# Side-chain substitutions in a minibinder against BetI

The target was BetI, an HTH-type transcriptional regulator from Microbacteriaceae.

Target sequence: MVRQVPHGSGRDLLVATTVGIVAEKGLRGMTFRAVAERAGVNNSLIAHHFGDRESLLAAALDWSVERSIETTGLLDLATSGAFADGLLDSVADRPELQAFQYEMILESRRNPRYKPYVSRLYTRYNEVVQASLSEHGIDDPSGAIARSAFATLDGVVLQFMAGVDPELLRAALHNLWQGLLGDDTRVQPGALATDEQPHSSNDVGLLTET

Starting binder sequence: SLAERAKALDEEIGALQDEADEAEMGDGPYSPAERERRKRYYRRQARIALAQLREVERAMEEEARRQ

Computed backbone of the complex, before any changes:
Amino acid sequence: MVRQVPHGSGRDLLVATTVGIVAEKGLRGMTFRAVAERAGVNNSLIAHHFGDRESLLAAALDWSVERSIETTGLLDLATSGAFADGLLDSVADRPELQAFQYEMILESRRNPRYKPYVSRLYTRYNEVVQASLSEHGIDDPSGAIARSAFATLDGVVLQFMAGVDPELLRAALHNLWQGLLGDDTRVQPGALATDEQPHSSNDVGLLTET
Amino acid sequence: SLAERAKALDEEIGALQDEADEAEMGDGPYSPAERERRKRYYRRQARIALAQLREVERAMEEEARRQ
């Protein structure tokens, strides 16, 4: 029952609304009243489902992680040659998901009460990446390969949301993809020799992985 | 009426949660320990009001069944 399940629609509405408010206004803009007003529900409905602000934020974080896994196709990371090309478009389509998650990650530095929820976020993402790699025969018993791959994906998305040129980021994603799957194509050293225009300060590093 | 009381309790829950949110997020003159105590106080008051609202809603449902 995926389409329009009524029993969860009230709760799902509240967490989705929370994600949107935090992405737009930051954590300080998120209150039960702000959520109630935007969602068009009574204050008591939110109190009934969550009891407090921390519980709602935690549920919204878990929900947003699952939405991100779905919308980016992260489970198919190792099986989809189009993943690297499509990741940034997926983020651009639903930017509130990542914006919310980064707000919560940064807040956990100042508010230790949120650290367990952020820990679950990283555990879940790394488990998904590790599972996708395992399906492709990539042996990762320590989880270090998955953690490195996710850290690269996460860093690329953060740079994208900060306005870094998508072409540079797609090149980084393709380099990650080729390194993980052992593709036979190496980046040719001579590609830089034909560029007459100034490069960004980090261009040199793109030629070392194939 | 029961309906008027339910509405008043819902508004009270919202106001108490506003105070709890402000205690959590506020930069006011309170120490961290004082903010935590204020947050817990307002959350407890909101839970009490929610329990009262549930009782009122139950009474409204029973009244509706009797016609």

Every structure and binding effect below is a prediction, plausible as an estimate but never measured.

## 1. Q17P

Q17, in the binder's first helix, rested against target F32. With proline there, predicted affinity fell, and the starting sequence remained the working design. The variant could not be placed reliably on the target. Proline lacks a backbone amide hydrogen and probably disturbed the helix.

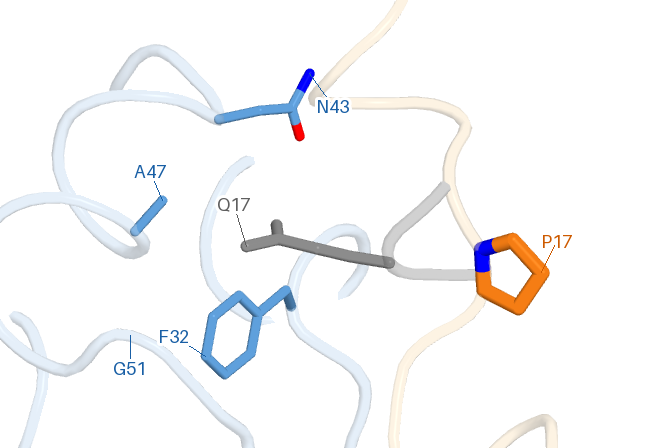
Q17P laid onto the earlier design's pose, with the old side chain gray, the new one orange, and target F32, N43, A47 and G51 blue. Only one of the repeated predictions is pictured each time, with dashes for its possible hydrogen bonds; only those that persist from model to model count as bonds in the text.

## 2. Q17M

The same glutamine beside target F32 became methionine. This design scored above the start and became the working design. M17 reached both F32 and G51 of the target, suggesting that a flexible, nonpolar chain suited this patch. Binder D18 also picked up contacts with target T31 and F32, while D21 lost its T31 contact and its hydrogen bond to the F32 backbone. Binder E24 lost a hydrogen bond to target Y114.

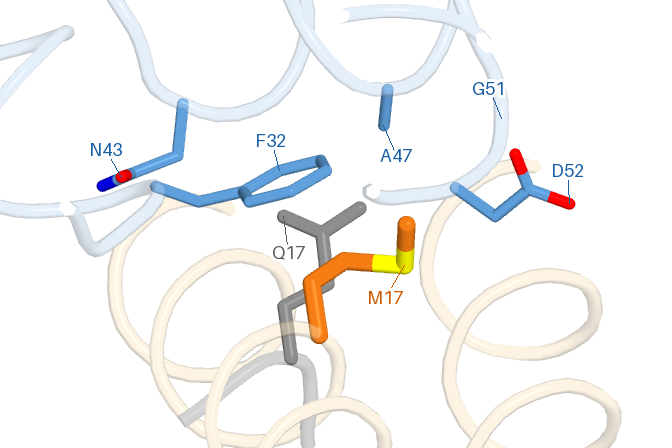
Q17M with target F32, N43, A47, G51 and D52.

## 3. D21S

One turn along the helix, binder D21 lay against target F32 and formed a salt bridge with target R53. Serine raised predicted affinity and was carried forward. S21 still touched R53, without the bridge. Binder E24 regained its hydrogen bond to target Y114, and binder I13 and L50 gained contacts with target N43 and S44, respectively. The smaller residue may have let the whole binder settle more favorably.

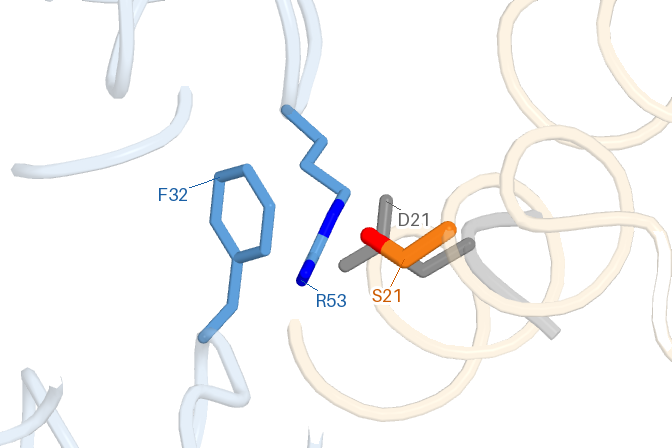
D21S beside target F32 and R53.

## 4. G14L

G14, in the binder's first helix, only grazed target R33 and N43. Substituting leucine sent predicted affinity sharply down, so glycine stayed. No dependable binding arrangement emerged. The helix probably passed too close to the target here to admit a bulky side chain: few contacts need not mean free space.

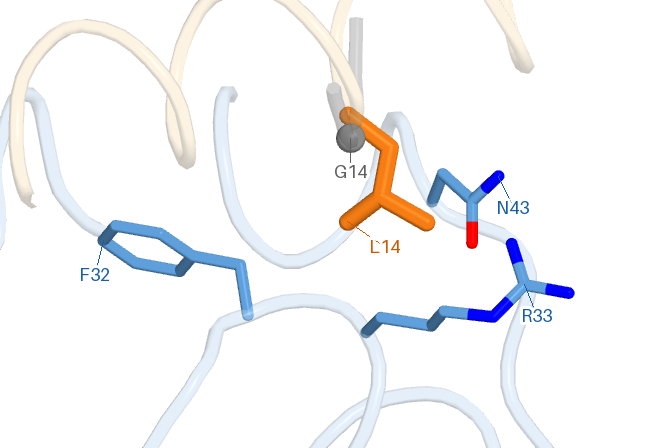
G14L with target F32, R33 and N43.

## 5. G14L+S21G

This design paired the leucine near target R33 and N43 with glycine in place of binder S21, which had touched target R53. It came out far behind the working design in the prediction, and its position on the target was uncertain. G14L alone had produced a large drop, so the separate effect of S21G could not be read.

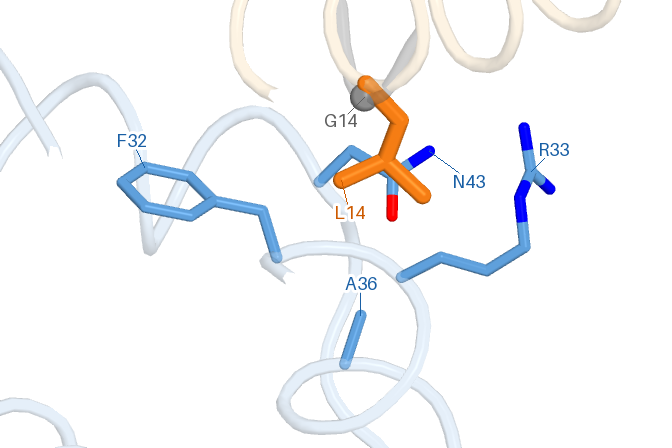
The G14L substitution with target F32, R33, A36 and N43.

## 6. D18Y

Binder D18, on the first helix, sat against target T31 and F32, hydrogen-bonded to the backbone of F32 and R33, and formed a salt bridge with R33. Tyrosine here was expected to reduce affinity greatly and was not kept. The prediction gave no trustworthy complex. A large neutral ring presumably could not replace a compact carboxylate that engaged both backbone and arginine.

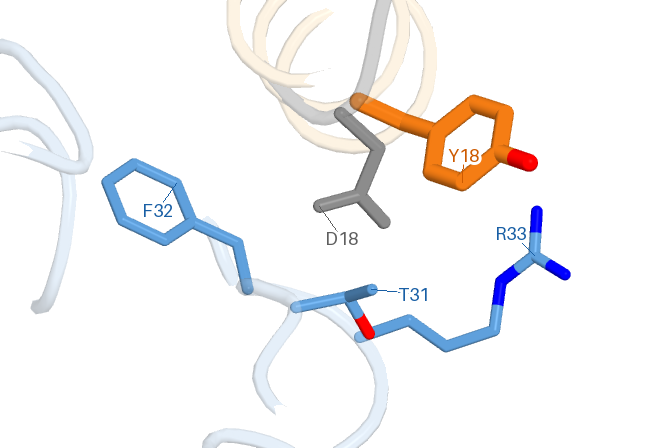
D18Y with target T31, F32 and R33.

## 7. K39R

In the binder's second helix, K39 held its positive charge near that of target R113. Arginine scored about level with the working design, and lysine stayed. R39 made direct contact with R113, but the like charges remained close, which may have offset any benefit.

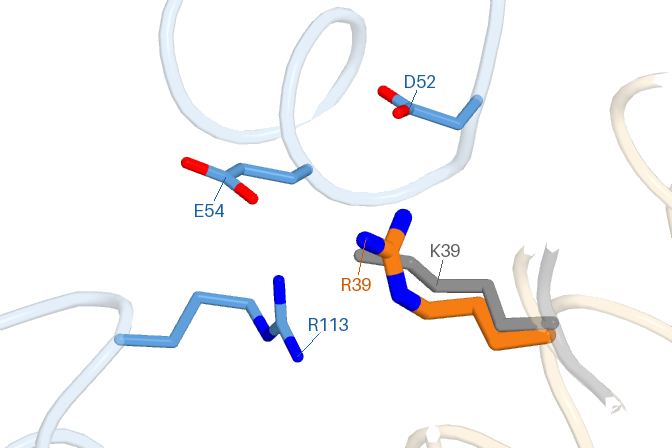
K39R near target D52, E54 and R113.

## 8. E11I+I13L

Two first-helix residues changed together: E11, which brushed target N43, and I13, which leaned on target N43 and S44. Predicted affinity fell, and neither substitution was retained. I11 had no consistent partner, L13 kept only S44, and binder L50 lost its own contact with S44. Leucine's different branching may have fitted less well, although the loss of glutamate could also have contributed.

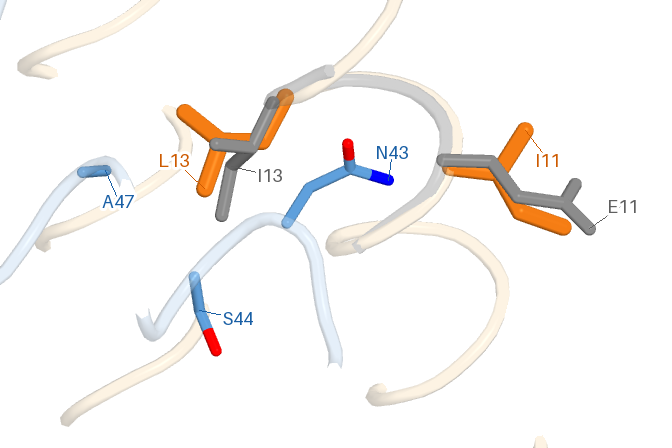
E11I+I13L with target N43, S44 and A47.

## 9. D18R

Arginine replaced binder D18, the partner of target R33 and the neighboring backbone. The design scored far below the working design and was set aside. It could not be positioned with confidence. Charge reversal likely brought repulsion from R33, and arginine could not accept hydrogen bonds from backbone amides as aspartate could.

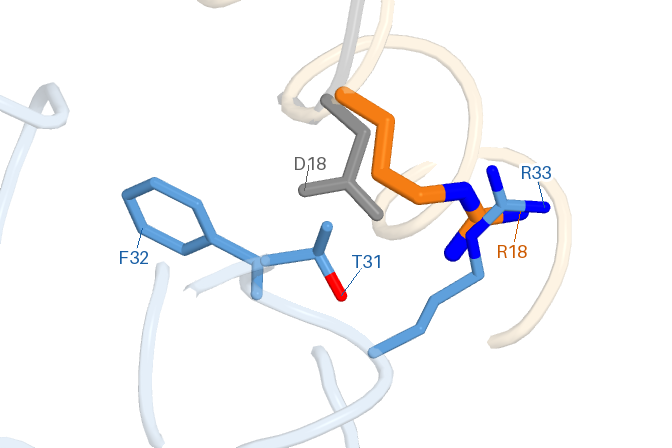
D18R laid onto the earlier design's pose, with target T31, F32 and R33.

## 10. D18L+M25E

Leucine took the place of binder D18 against target T31, F32 and R33, while M25, which touched target R53 from late in the first helix, became glutamate. Predicted affinity fell steeply, and both substitutions were dropped. There was no reliable complex to inspect. The earlier designs made the loss of D18 a likely cause, but neither substitution was tested alone.

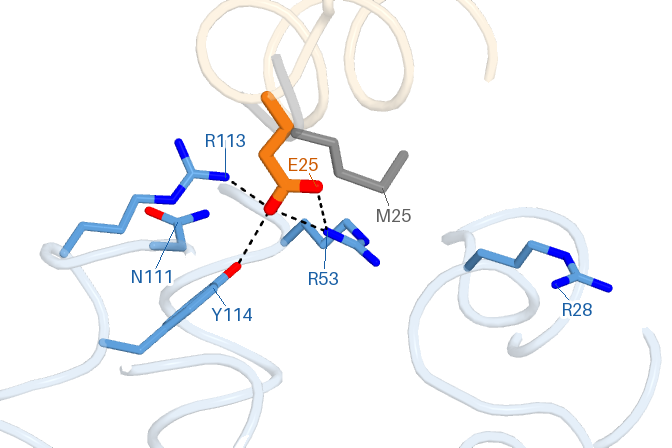
The M25E substitution with target R28, R53, N111, R113 and Y114.

## 11. E24R

E24, in the binder's first helix, contacted target R53, formed a salt bridge with target R113 and hydrogen-bonded to target Y114, though it also lay near the target's acidic E54. With arginine there, the design came out far behind in the prediction, so glutamate stayed. R24 still touched R113, now positive against positive, and the salt bridge and hydrogen bond were gone. Binder D10, I13 and M25 lost contacts too, while M17 gained one with target D52. The charge mismatch seemed to unsettle much of the helix's fit.

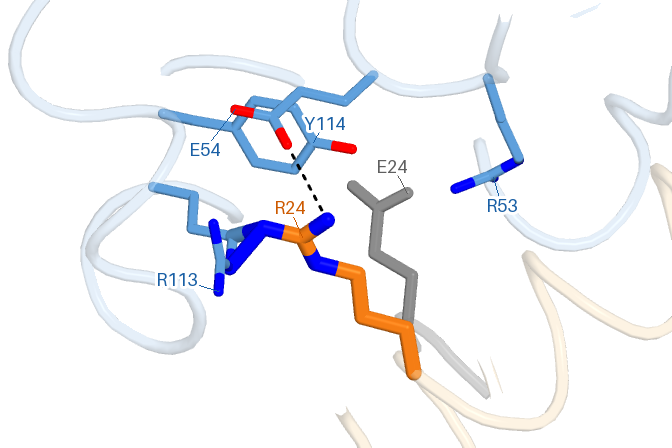
E24R among target R53, E54, R113 and Y114.

## 12. D18E

Glutamate preserved the charge of binder D18, which paired with target R33 and bonded to the adjacent backbone, while adding one methylene group. Predicted affinity fell a long way, and aspartate was retained. E18 kept the backbone hydrogen bonds and the contacts with target T31 and F32, but lost the salt bridge. Binder M17 also lost target G51, and new salt bridges from binder K39 to target D52 and E54 did not compensate. Length apparently mattered here as well as charge.

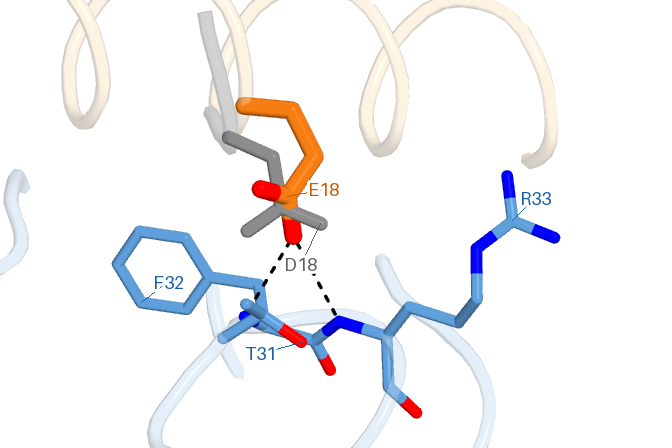
D18E with target T31, F32 and R33.

## 13. K39I

Binder K39, close to the like charge of target R113, became uncharged isoleucine. Predicted affinity was essentially unchanged, and the working design stood. I39 scarcely reached R113, binder R43 now lay near that arginine, and binder E24 lost its salt bridge to it. These shifts may have cancelled any relief, or, given the K39R result, this position may simply have mattered little.

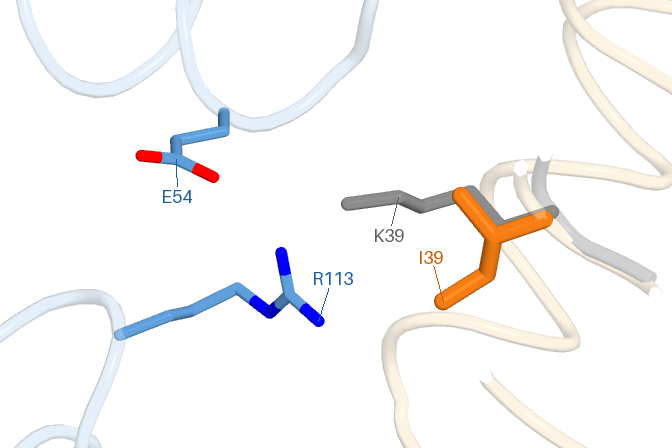
K39I near target E54 and R113.

## 14. A15Y

A15, in the binder's first helix, made only glancing contact with target R33. Tyrosine came out about even in the prediction and was not adopted. Y15 likewise only skimmed R33, while binder D18 gained packing against that residue and binder M17 lost target G51. The ring probably lay at the rim of the interface, with room but little to engage.

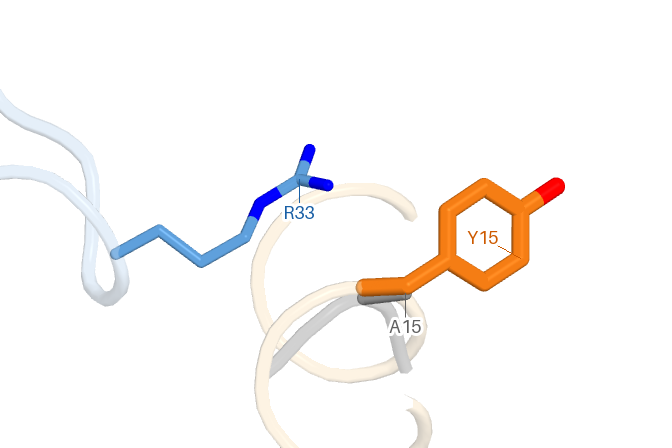
A15Y beside target R33.

## 15. A33E+R43G

Both substitutions fell in the binder's second helix, where A33 had no lasting target contact and R43 formed a salt bridge with target D52. The pair was expected to enhance affinity and entered the working design. Neither E33 nor G43 touched the target consistently, and binder E24 no longer sat near the like charge of target E54.

The contacts did not readily explain a gain that cost a salt bridge. A more negative binder may have suited this arginine-rich site, but neither substitution could be credited separately.

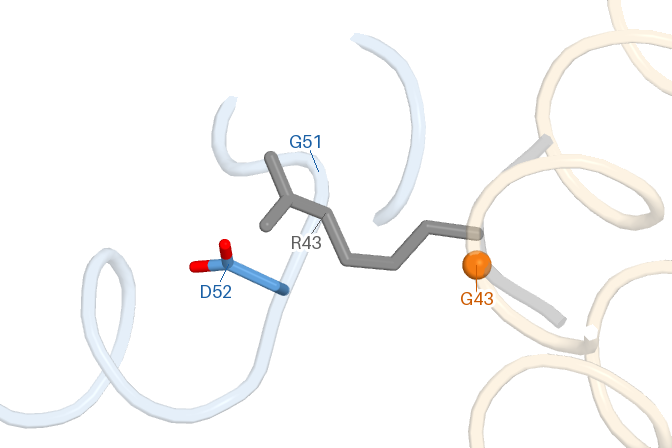
The R43G substitution with target G51 and D52.

## 16. M17A+D18A

Binder M17 by now nestled against target F32, I46, A47 and G51, while D18 retained its hold on target T31, F32 and R33. Trimming both to alanine gave a design that scored far below the working design and was discarded. No convincing placement was found. Losing nonpolar packing and polar anchoring together probably removed the center of the interface, though their shares could not be separated.

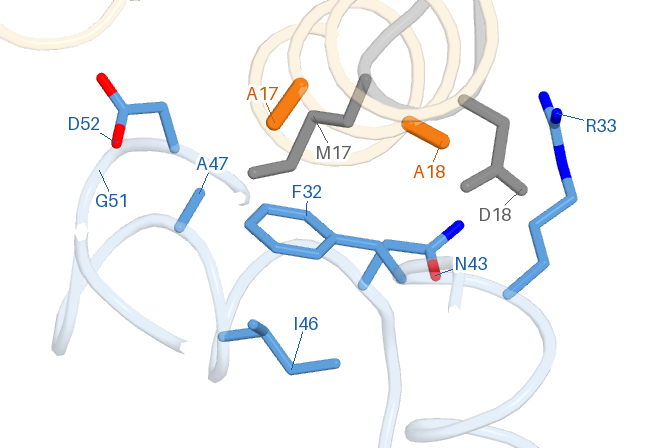
M17A+D18A with target F32, R33, N43, I46, A47, G51 and D52.

## What the predictions favor for BetI

The best design carried Q17M+D21S+A33E+R43G and came out far ahead of the start in the prediction.

Final binder sequence: SLAERAKALDEEIGALMDEASEAEMGDGPYSPEERERRKRYYGRQARIALAQLREVERAMEEEARRQ

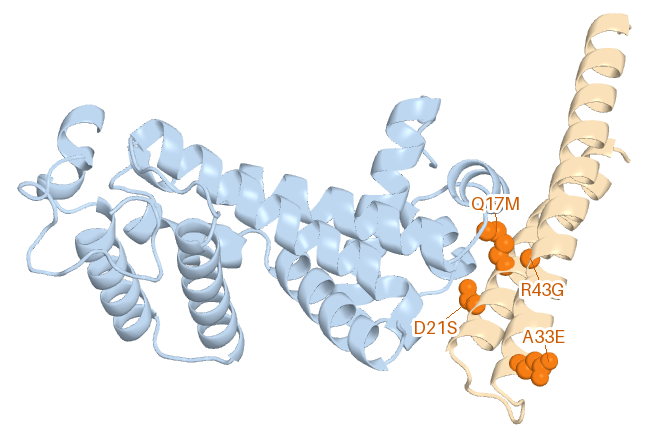
The whole final complex, with the target pale blue, the binder pale orange, and side chains that differ from the start as orange spheres.

The predictions favored an interface carried mainly by the binder's first helix. Position 18 called for aspartate, bonded to the target backbone at F32 and R33 and paired with the R33 side chain; even glutamate fared much worse. Position 17 favored flexible, nonpolar methionine against target F32, I46, A47 and G51. Position 24 favored glutamate over arginine among target R53, R113 and Y114. Small residues suited the spaces between, with glycine preferred to leucine at 14 and serine to aspartate at 21.

Around this center, binder D10 and I13 engaged target N43 and S44, and binder M25 and D27 met target R28. From the second helix, E36 paired with target R113, L50 lay on target S44 and A47, and R54 hydrogen-bonded to target H48. None of these binder residues was varied alone, so their individual importance remained uncertain. Binder positions 15 and 39 tolerated the substitutions tried, and the salt bridge from binder R43 was dispensable, at least alongside A33E.

The predictions argued against proline at binder position 17, bulk at 14, a positive charge at 24, and every replacement tried for D18.